# Swapping residues in an antibody Fv against a DUF4176 protein

The starting design was an antibody Fv modelled against a DUF4176 domain-containing protein from Eubacteriales. All structures and changes in binding described here came from computation, not experiment.

Target: MKSLIPAGSIVLLKNAVKRLMVIGVLQQKHSETANGIPAVYDYIGVPYPEGYIGADSAFLFNHEDIKDIVFTGFEDEEREGFLEILSTVYDSARETAEKEADETKEADETK

Starting design: VH: QVQLVESGGGVVQPGGSLRLSCAASGFTFSEYHMHWVRQVPGKGLEWVAIIFHSASEKYYADSVQGRFTISRDNSKKTLFLRMNSLRAEDTAVYYCAKAAEGDLVPEYWGQGTLVTVSS VL: DIQMTQSPSTLSASVGDRVTITCRASQGVLNFVAWYQQKPGKAPKLLIYKASILHSGVPSRFSGSGSGTEFTLTITSLQPEDFATYYCQQAFFGFTFGQGTKVEIK

Backbone model:
Amino acid sequence: MKSLIPAGSIVLLKNAVKRLMVIGVLQQKHSETANGIPAVYDYIGVPYPEGYIGADSAFLFNHEDIKDIVFTGFEDEEREGFLEILSTVYDSARETAEKEADETKEADETK
Amino acid sequence: QVQLVESGGGVVQPGGSLRLSCAASGFTFSEYHMHWVRQVPGKGLEWVAIIFHSASEKYYADSVQGRFTISRDNSKKTLFLRMNSLRAEDTAVYYCAKAAEGDLVPEYWGQGTLVTVSS
Amino acid sequence: DIQMTQSPSTLSASVGDRVTITCRASQGVLNFVAWYQQKPGKAPKLLIYKASILHSGVPSRFSGSGSGTEFTLTITSLQPEDFATYYCQQAFFGFTFGQGTKVEIK
């Protein structure tokens, strides 16, 4: 499993001109569901340098969407411990989603 | 008072090249991002390119990527657009624009220079 | 790339009318939307940026709102000098203009 970048990191997304600051990881978006399960995103960010400017100021994205890591956030032992726990949850969530997608695809192909 | 004066427009055949210039005055040129935006006469606006104040980053619209090059000379307060492999759909008035303070959007615009690509 | 769709394309109005123009982005751009006014033969003028912030010197009858994918420009009491074409623009994924809204005298 690849490591998530720390909260406080500043990134530029592919095809974007506006930078984001990461404020959270493994975020569910309840307005997007597949088979009753909310979509899970690697990160939630707010615009840089503006920061949080209201409930609609956050942007959900995945590690693959990142073009450039402009600044890597603060790292310490507390974060590393949290990240190990979170990585386990993230790997389990991704493996479950990929297994369900593969089963759906195979069922469609046999119809 | 911000002033932007575009030059270098003209008539060119398809496949040809042109270099546009924009002379800037009335602001500290080296502190602001700069844009090129174009408009087919009687039609809407189409963003072309942005260059950041230090010339460290450049972004292009998909329609011109690989054919156009934006550049700047901060000591001469001049913005450039090198246009290669020109096509009929590149025919437009080309505007130079200064980005807003602390933002990326075009704020003040020149009056434009016409580029016509026709055989 | 991201699309910005304005409505209406043309709007007939009288002096004093309240005018509302909408713009929809094909994906979320937070509040990074600007509005421009353009008169025939002239360069565009910035009216509003970050969805709702009036640019310096713009009359208070202009206002903007919205976030994410839906944005509006409102003119609360149309003046003779406001008959023009209006463009929205997103500034998050590159810079995409809407197709424009022409505001004409009724």

Numbering is sequential along each chain, not by antibody convention.

The light chain made most of the contacts. In its CDR-L3, Phe92 and Gly94 formed backbone hydrogen bonds with target Val17 and Asn15, respectively. Light-chain Leu30, Phe32, Phe92 and Phe93 covered a patch including target Lys18, Leu20, Pro47 and Phe59, while heavy-chain Tyr59 and Leu104 and light-chain Phe95 gathered around target Val17. Salt bridges joined heavy-chain Glu57 to target Arg19 and light-chain Lys50 to target Glu50.

Each variant was made from, and compared with, the working design, meaning the best one so far.

## Light-chain G94F

Light-chain G94F was predicted to bind far worse. Gly94 had hydrogen-bonded to the backbone of target Asn15, but the variant could not be placed reliably on the target. A bulky ring may have been hard for CDR-L3 to accommodate in this particular background.

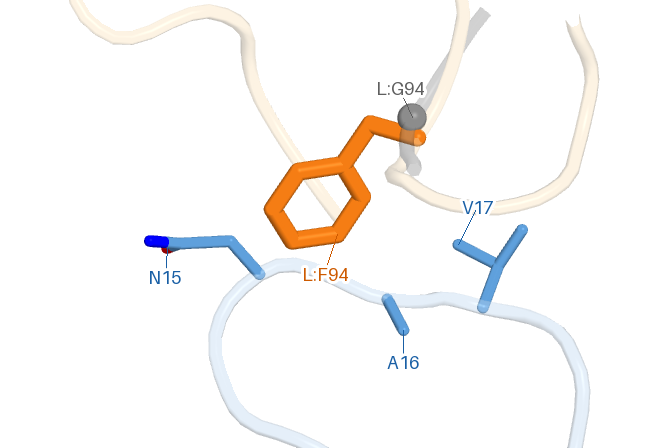
Light-chain G94F, with the old side chain in gray, the new one in orange, and target Asn15, Ala16 and Val17 in blue. Here and below, any dashes link polar atoms that lie close in one sampled model; some don't hold up in repeat predictions, and the text doesn't count them.

## Heavy-chain Y59V and light-chain G28K/G94S

Heavy-chain Y59V with light-chain G28K/G94S was predicted to be tolerated, without a gain, and was not kept. Heavy-chain Val59 still lay against target Val17. In the light chain, Lys28 gained a hydrogen bond to the backbone of target Asp56, but Ser67 lost its bond to that residue, and Ser94 lacked glycine's bond to target Asn15. Gains and losses may have cancelled.

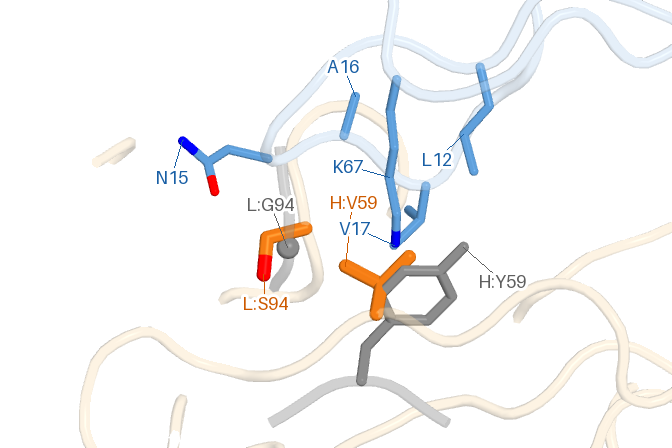
Heavy-chain Y59V and light-chain G94S with target Leu12, Asn15, Ala16, Val17 and Lys67.

## Light-chain L30F/F93I/G94I

The light-chain L30F/F93I/G94I variant was expected to be a much weaker binder. Leu30 had rested on target Pro47, Ser57 and Phe59, and Phe93 on target Ala16 and Phe59. No dependable pose emerged. Reshaping that packing while replacing flexible Gly94 with a branched residue may have spoiled the fit.

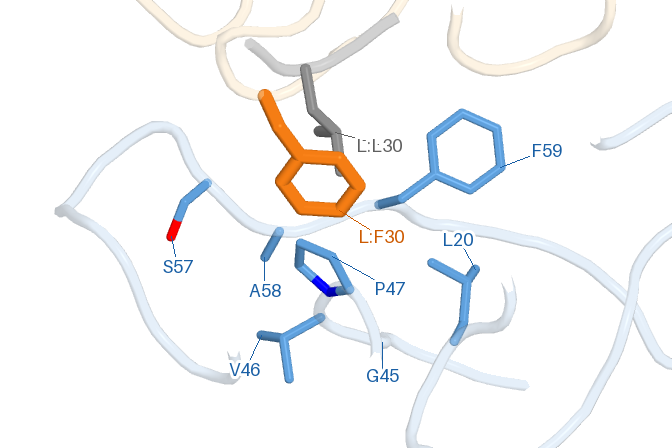
Light-chain L30F among target Leu20, Pro47, Ser57 and Phe59.

## Heavy-chain P106I

Heavy-chain P106I was predicted to be damaging. Pro106, in CDR-H3, had no consistent target contact, and the variant's placement was uncertain, so contacts did not explain the loss. Proline restricts the backbone and may have helped shape the loop.

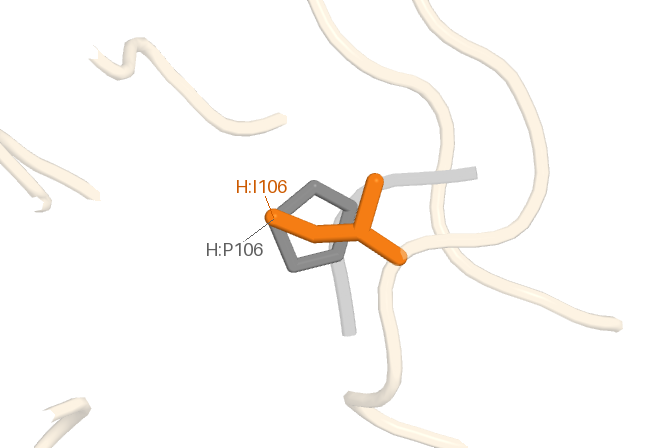
Heavy-chain P106I, with no target residue near enough to draw.

## Heavy-chain E57Y and light-chain F92W/F93H

Much worse binding was predicted for heavy-chain E57Y with light-chain F92W/F93H. The swaps removed the charge paired with target Arg19, enlarged the ring lying on target Lys18, Leu20 and Phe59, and made its neighbour more polar. Any of these could have hurt, and the model was too uncertain to show new contacts.

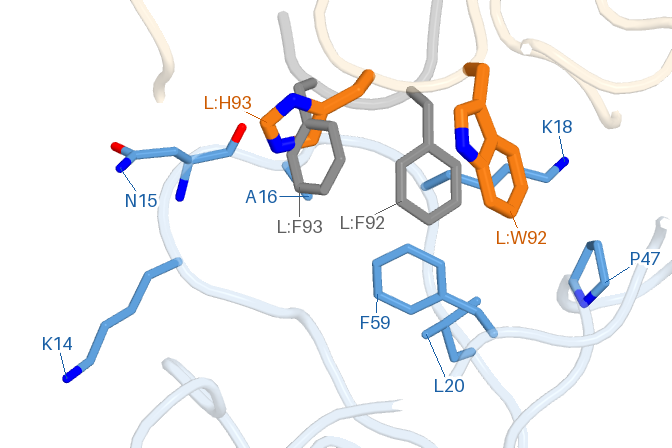
Light-chain F92W/F93H with target Asn15, Ala16, Lys18, Leu20 and Phe59.

## Light-chain A91I

With light-chain A91I, the Fv was expected to be a far weaker binder. Ala91 had only grazed target Val17 and Lys18, and the variant found no convincing pose. Isoleucine was perhaps too large for a position directly beside light-chain Phe92.

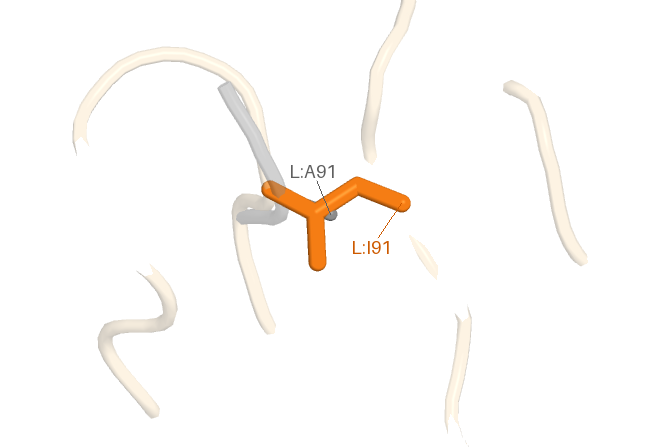
Light-chain A91I laid onto the earlier design's pose, with no target residue close enough to show.

## Heavy-chain S54D/E57D/P106I

Heavy-chain S54D/E57D/P106I was predicted to bind worse. Of the original residues, only Glu57 had steadily engaged the target, at Arg19, and the new arrangement was unresolved. Aspartate keeps the charge with less reach, but P106I had already been unfavorable alone and could have accounted for the loss.

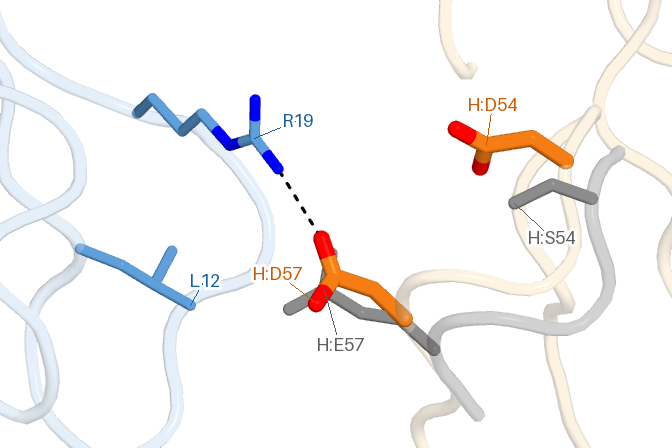
Heavy-chain S54D/E57D with target Leu12 and Arg19.

## Heavy-chain A55P

Heavy-chain A55P was predicted to be advantageous and entered the working design. Neither alanine nor proline at this CDR-H2 position made lasting contact with the target, so the contacts offered no explanation. Proline may have steadied the loop carrying heavy-chain Glu57.

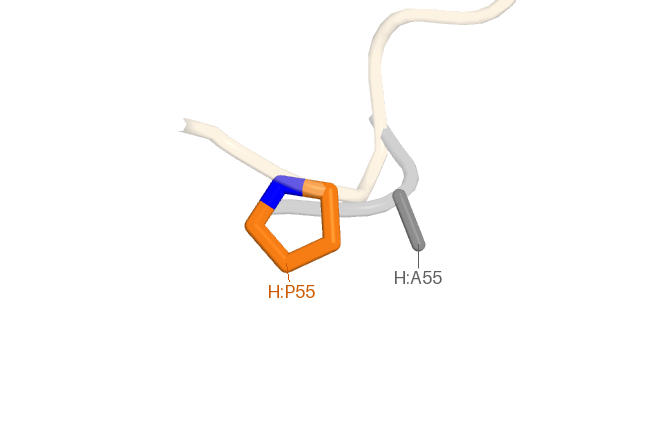
Heavy-chain A55P, with no target residue within drawing distance.

## Heavy-chain G102W/L104M and light-chain L30R

Combining heavy-chain G102W/L104M with light-chain L30R was predicted to be severely damaging. In CDR-H3, Gly102 had skimmed target Glu50, and Leu104 had leaned on target Val17 and Lys18. The variant had no trustworthy pose. Added bulk in that loop was one plausible cause, and a charge replacing leucine against nonpolar target Pro47 and Phe59 was another.

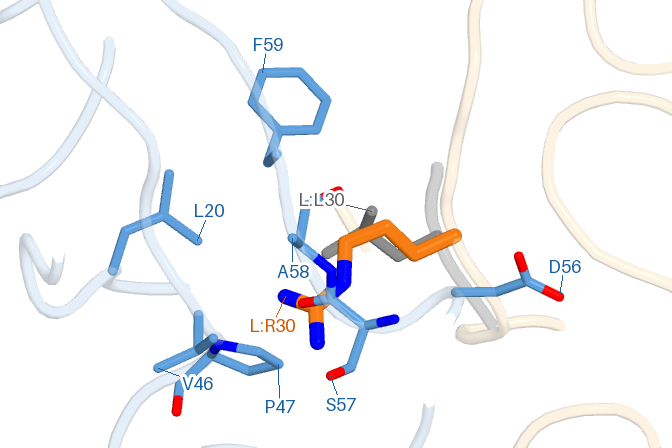
Light-chain L30R laid onto the earlier design's pose, with target Pro47, Asp56, Ser57 and Phe59.

## Heavy-chain E57D/P106I and light-chain F32D

A much weaker binder was expected from heavy-chain E57D/P106I with light-chain F32D. Light-chain Phe32 had covered target Lys18, Pro47 and Glu50. Aspartate would give up that surface and might repel Glu50, though no reliable structure confirmed this. Both heavy-chain swaps had also appeared in an earlier unfavorable variant.

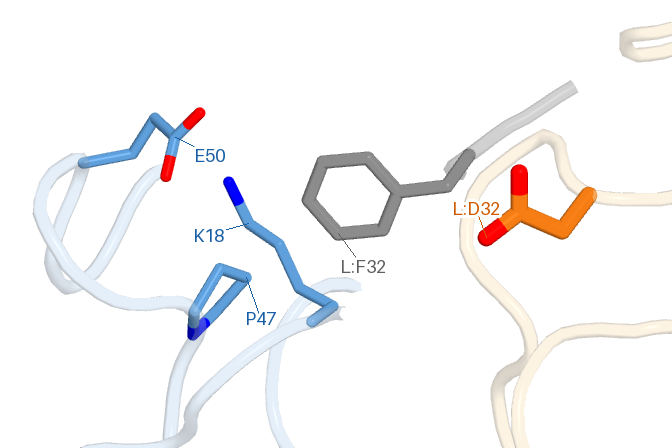
Light-chain F32D with target Lys18, Pro47 and Glu50.

## Light-chain G94F on the heavy-chain A55P background

Light-chain G94F, now alongside heavy-chain Pro55, was predicted to bind worse. In this working design Gly94 only brushed target Asn15 and Val17. Phe94 settled against target Asn15 and Ala16, and heavy-chain Phe52 gained contact with target Val17. The added packing did not explain the loss, which may have reflected a cost in loop conformation.

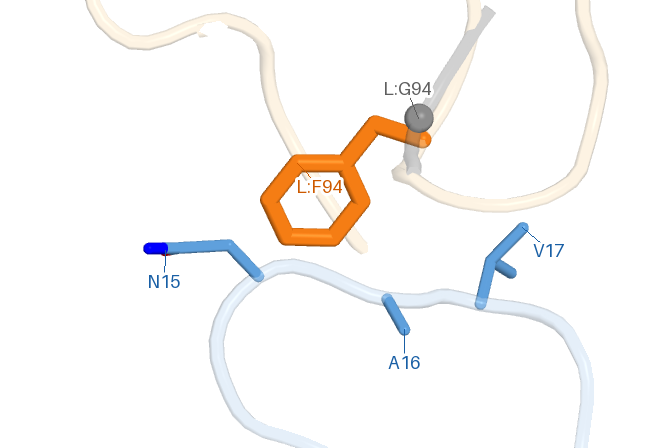
Light-chain G94F beside target Asn15, Ala16 and Val17.

## Light-chain F93Y

Light-chain F93Y was predicted to bind about equally well and was not carried forward. The ring kept its contact with target Ala16 but exchanged target Phe59 for Asn15. Trading a nonpolar neighbour for a polar one was apparently an even exchange for the more polar tyrosine.

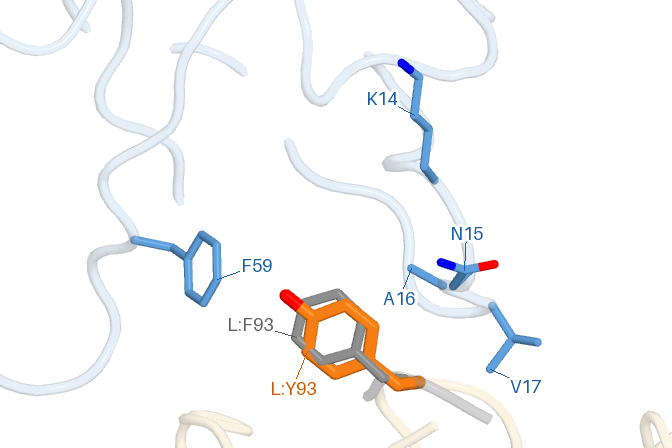
Light-chain F93Y with target Asn15, Ala16 and Phe59.

## Heavy-chain F52R and light-chain N31Y/G94F

The variant with heavy-chain F52R and light-chain N31Y/G94F was expected to be a stronger binder and became the working design. Light-chain Asn31 had scarcely reached target Ile53, whereas Tyr31 spread over target Pro47, Ile53 and Ser57, a largely nonpolar surface suited to a ring. Heavy-chain Phe52 had lacked a steady contact, but Arg52 hydrogen-bonded to the backbone of target Val17, despite sitting near the like charge of target Arg19.

Light-chain Phe94 now lay along target Asn15, Ala16 and Val17 and made the backbone hydrogen bond to Asn15. Since G94F alone had been unfavorable twice, its companions may have accommodated or outweighed it, but their contributions could not be separated.

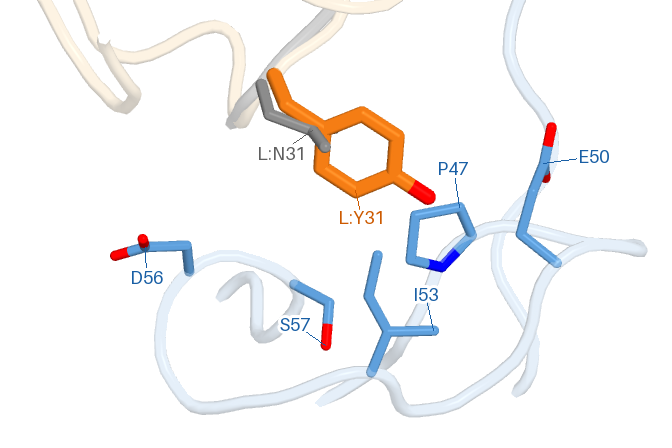
Light-chain N31Y with target Pro47, Ile53 and Ser57.

## Heavy-chain H53V and light-chain A91V/F95E

Better binding was predicted for heavy-chain H53V with light-chain A91V/F95E, and all three swaps joined the working design. Heavy-chain position 53 still had no regular target contact. Light-chain Val91 touched target Val17 and Lys18 as lightly as alanine had, and Glu95 gave up phenylalanine's packing against Val17.

Elsewhere, heavy-chain Leu104 gained contact with target Lys18, while heavy-chain Asp103 came near the like charge of target Glu50. These mixed changes did not clearly explain the gain, which may have come from how the loops fitted together.

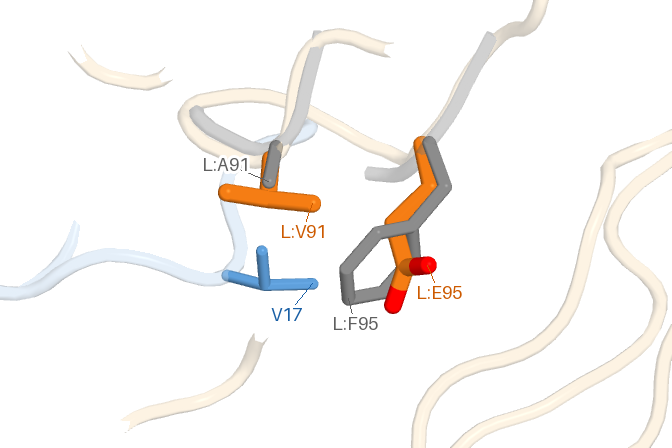
Light-chain A91V/F95E with target Val17.

## Light-chain Y31S/F32L/F92Y

Light-chain Y31S/F32L/F92Y was predicted to be highly damaging. Ser31 and Leu32 lost the aromatic packing around target Pro47. Tyr92 still met target Lys18 and Phe59, but lost Leu20 and the backbone hydrogen bonds to Val17 and Lys18. The Fv shifted, and heavy-chain Glu57 paired with target Lys67 instead of Arg19, suggesting that the original rings had together held it in position.

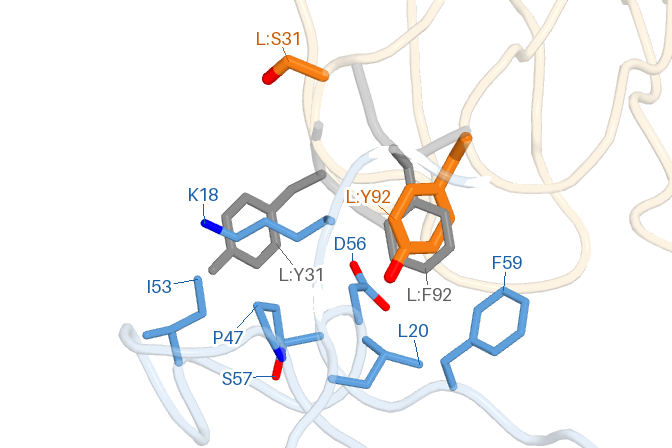
Light-chain Y31S/F92Y with target Lys18, Leu20, Pro47, Ile53 and Phe59.

## Light-chain G28Q/L30F/Y31L

Light-chain G28Q/L30F/Y31L was expected to give a far weaker binder. Gly28 had been marginal against target Phe59, while Leu30 and Tyr31 had shared target Pro47 and Ser57. The new contacts could not be assigned with confidence. Both variants containing L30F fared badly, hinting that leucine fitted better, although that swap was never tested alone.

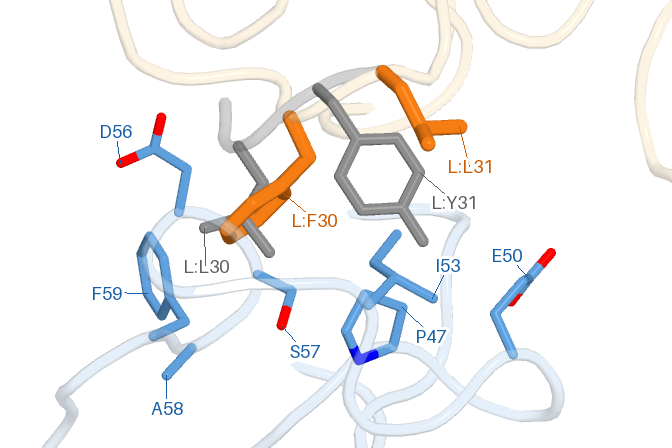
Light-chain L30F/Y31L with target Pro47, Ile53, Ser57 and Phe59.

## Heavy-chain E101L

Heavy-chain E101L was predicted to be tolerated, with no advantage, so the working design stood. Neither glutamate nor leucine at this CDR-H3 position consistently reached the target, which probably explained why losing the charge mattered little.

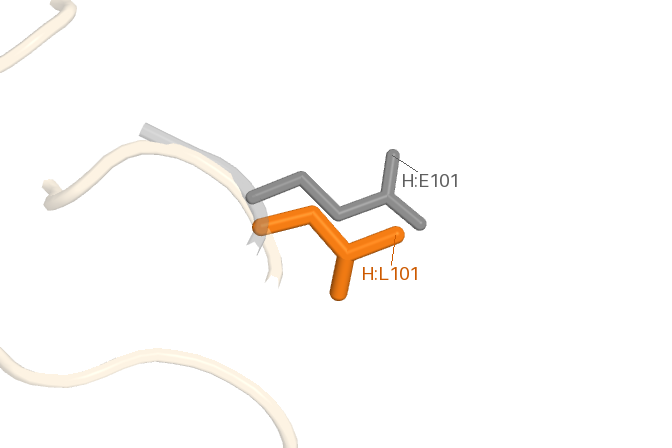
Heavy-chain E101L, with no target residue close enough to appear.

## Heavy-chain E57W and light-chain Y31W/F94S

Heavy-chain E57W with light-chain Y31W/F94S was predicted to bind much worse. Heavy-chain Trp57 lay against target Arg19, Asp68 and Val70 but could not form the salt bridge. Light-chain Trp31 retained target Pro47 and Ile53 but lost Ser57, and light-chain Ser94 kept the backbone bond to target Asn15 without the ring's packing. Light-chain Lys50 and Ser67 also lost packing against target Glu50 and Asp56. The larger rings apparently did not make up for these losses.

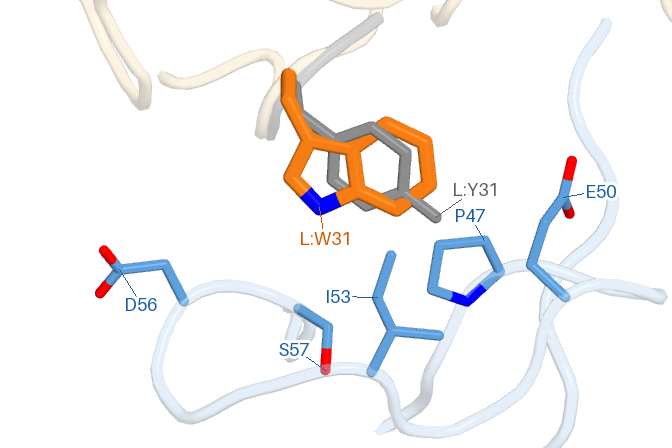
Light-chain Y31W with target Pro47, Glu50, Ile53, Asp56 and Ser57.

## The resulting design

The best design overall carried heavy-chain F52R/H53V/A55P and light-chain N31Y/A91V/G94F/F95E. It was predicted to bind far better than the start, and its interface was modelled with confidence.

Final design: VH: QVQLVESGGGVVQPGGSLRLSCAASGFTFSEYHMHWVRQVPGKGLEWVAIIRVSPSEKYYADSVQGRFTISRDNSKKTLFLRMNSLRAEDTAVYYCAKAAEGDLVPEYWGQGTLVTVSS VL: DIQMTQSPSTLSASVGDRVTITCRASQGVLYFVAWYQQKPGKAPKLLIYKASILHSGVPSRFSGSGSGTEFTLTITSLQPEDFATYYCQQVFFFETFGQGTKVEIK

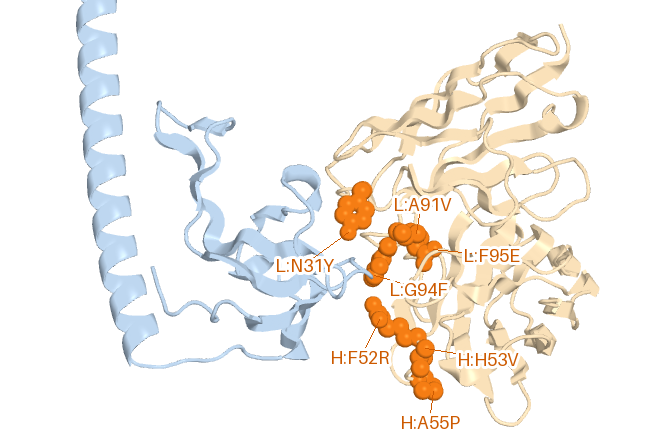
The whole final complex, with the target in pale blue, the binder in pale orange and side chains that differ from the start as orange spheres.

## What this target wants from a binder

The predictions favored nonpolar and aromatic side chains over target Leu20, Pro47, Ile53 and Phe59, supplied by light-chain Leu30, Tyr31, Phe32 and Phe92, with either Phe or Tyr at light-chain position 93. They also favored backbone hydrogen bonds to the target's Asn15 to Lys18 loop, from light-chain Phe92 and Phe94, with heavy-chain Arg52 adding a bond and heavy-chain Tyr59 and Leu104 packing against target Val17. The best design retained both salt bridges, heavy-chain Glu57 to target Arg19 and light-chain Lys50 to target Glu50.

Away from the contacts, single swaps supported proline at heavy-chain positions 55 and 106 and argued against isoleucine at light-chain position 91. Light-chain Phe94 was favored only as part of a set with heavy-chain Arg52 and light-chain Tyr31. On the less direct evidence of combined swaps, the predictions disfavored replacing heavy-chain Glu57, putting charges at light-chain positions 30 or 32, and resizing the side chains at light-chain positions 30, 31, 32 and 92 once that patch was covered.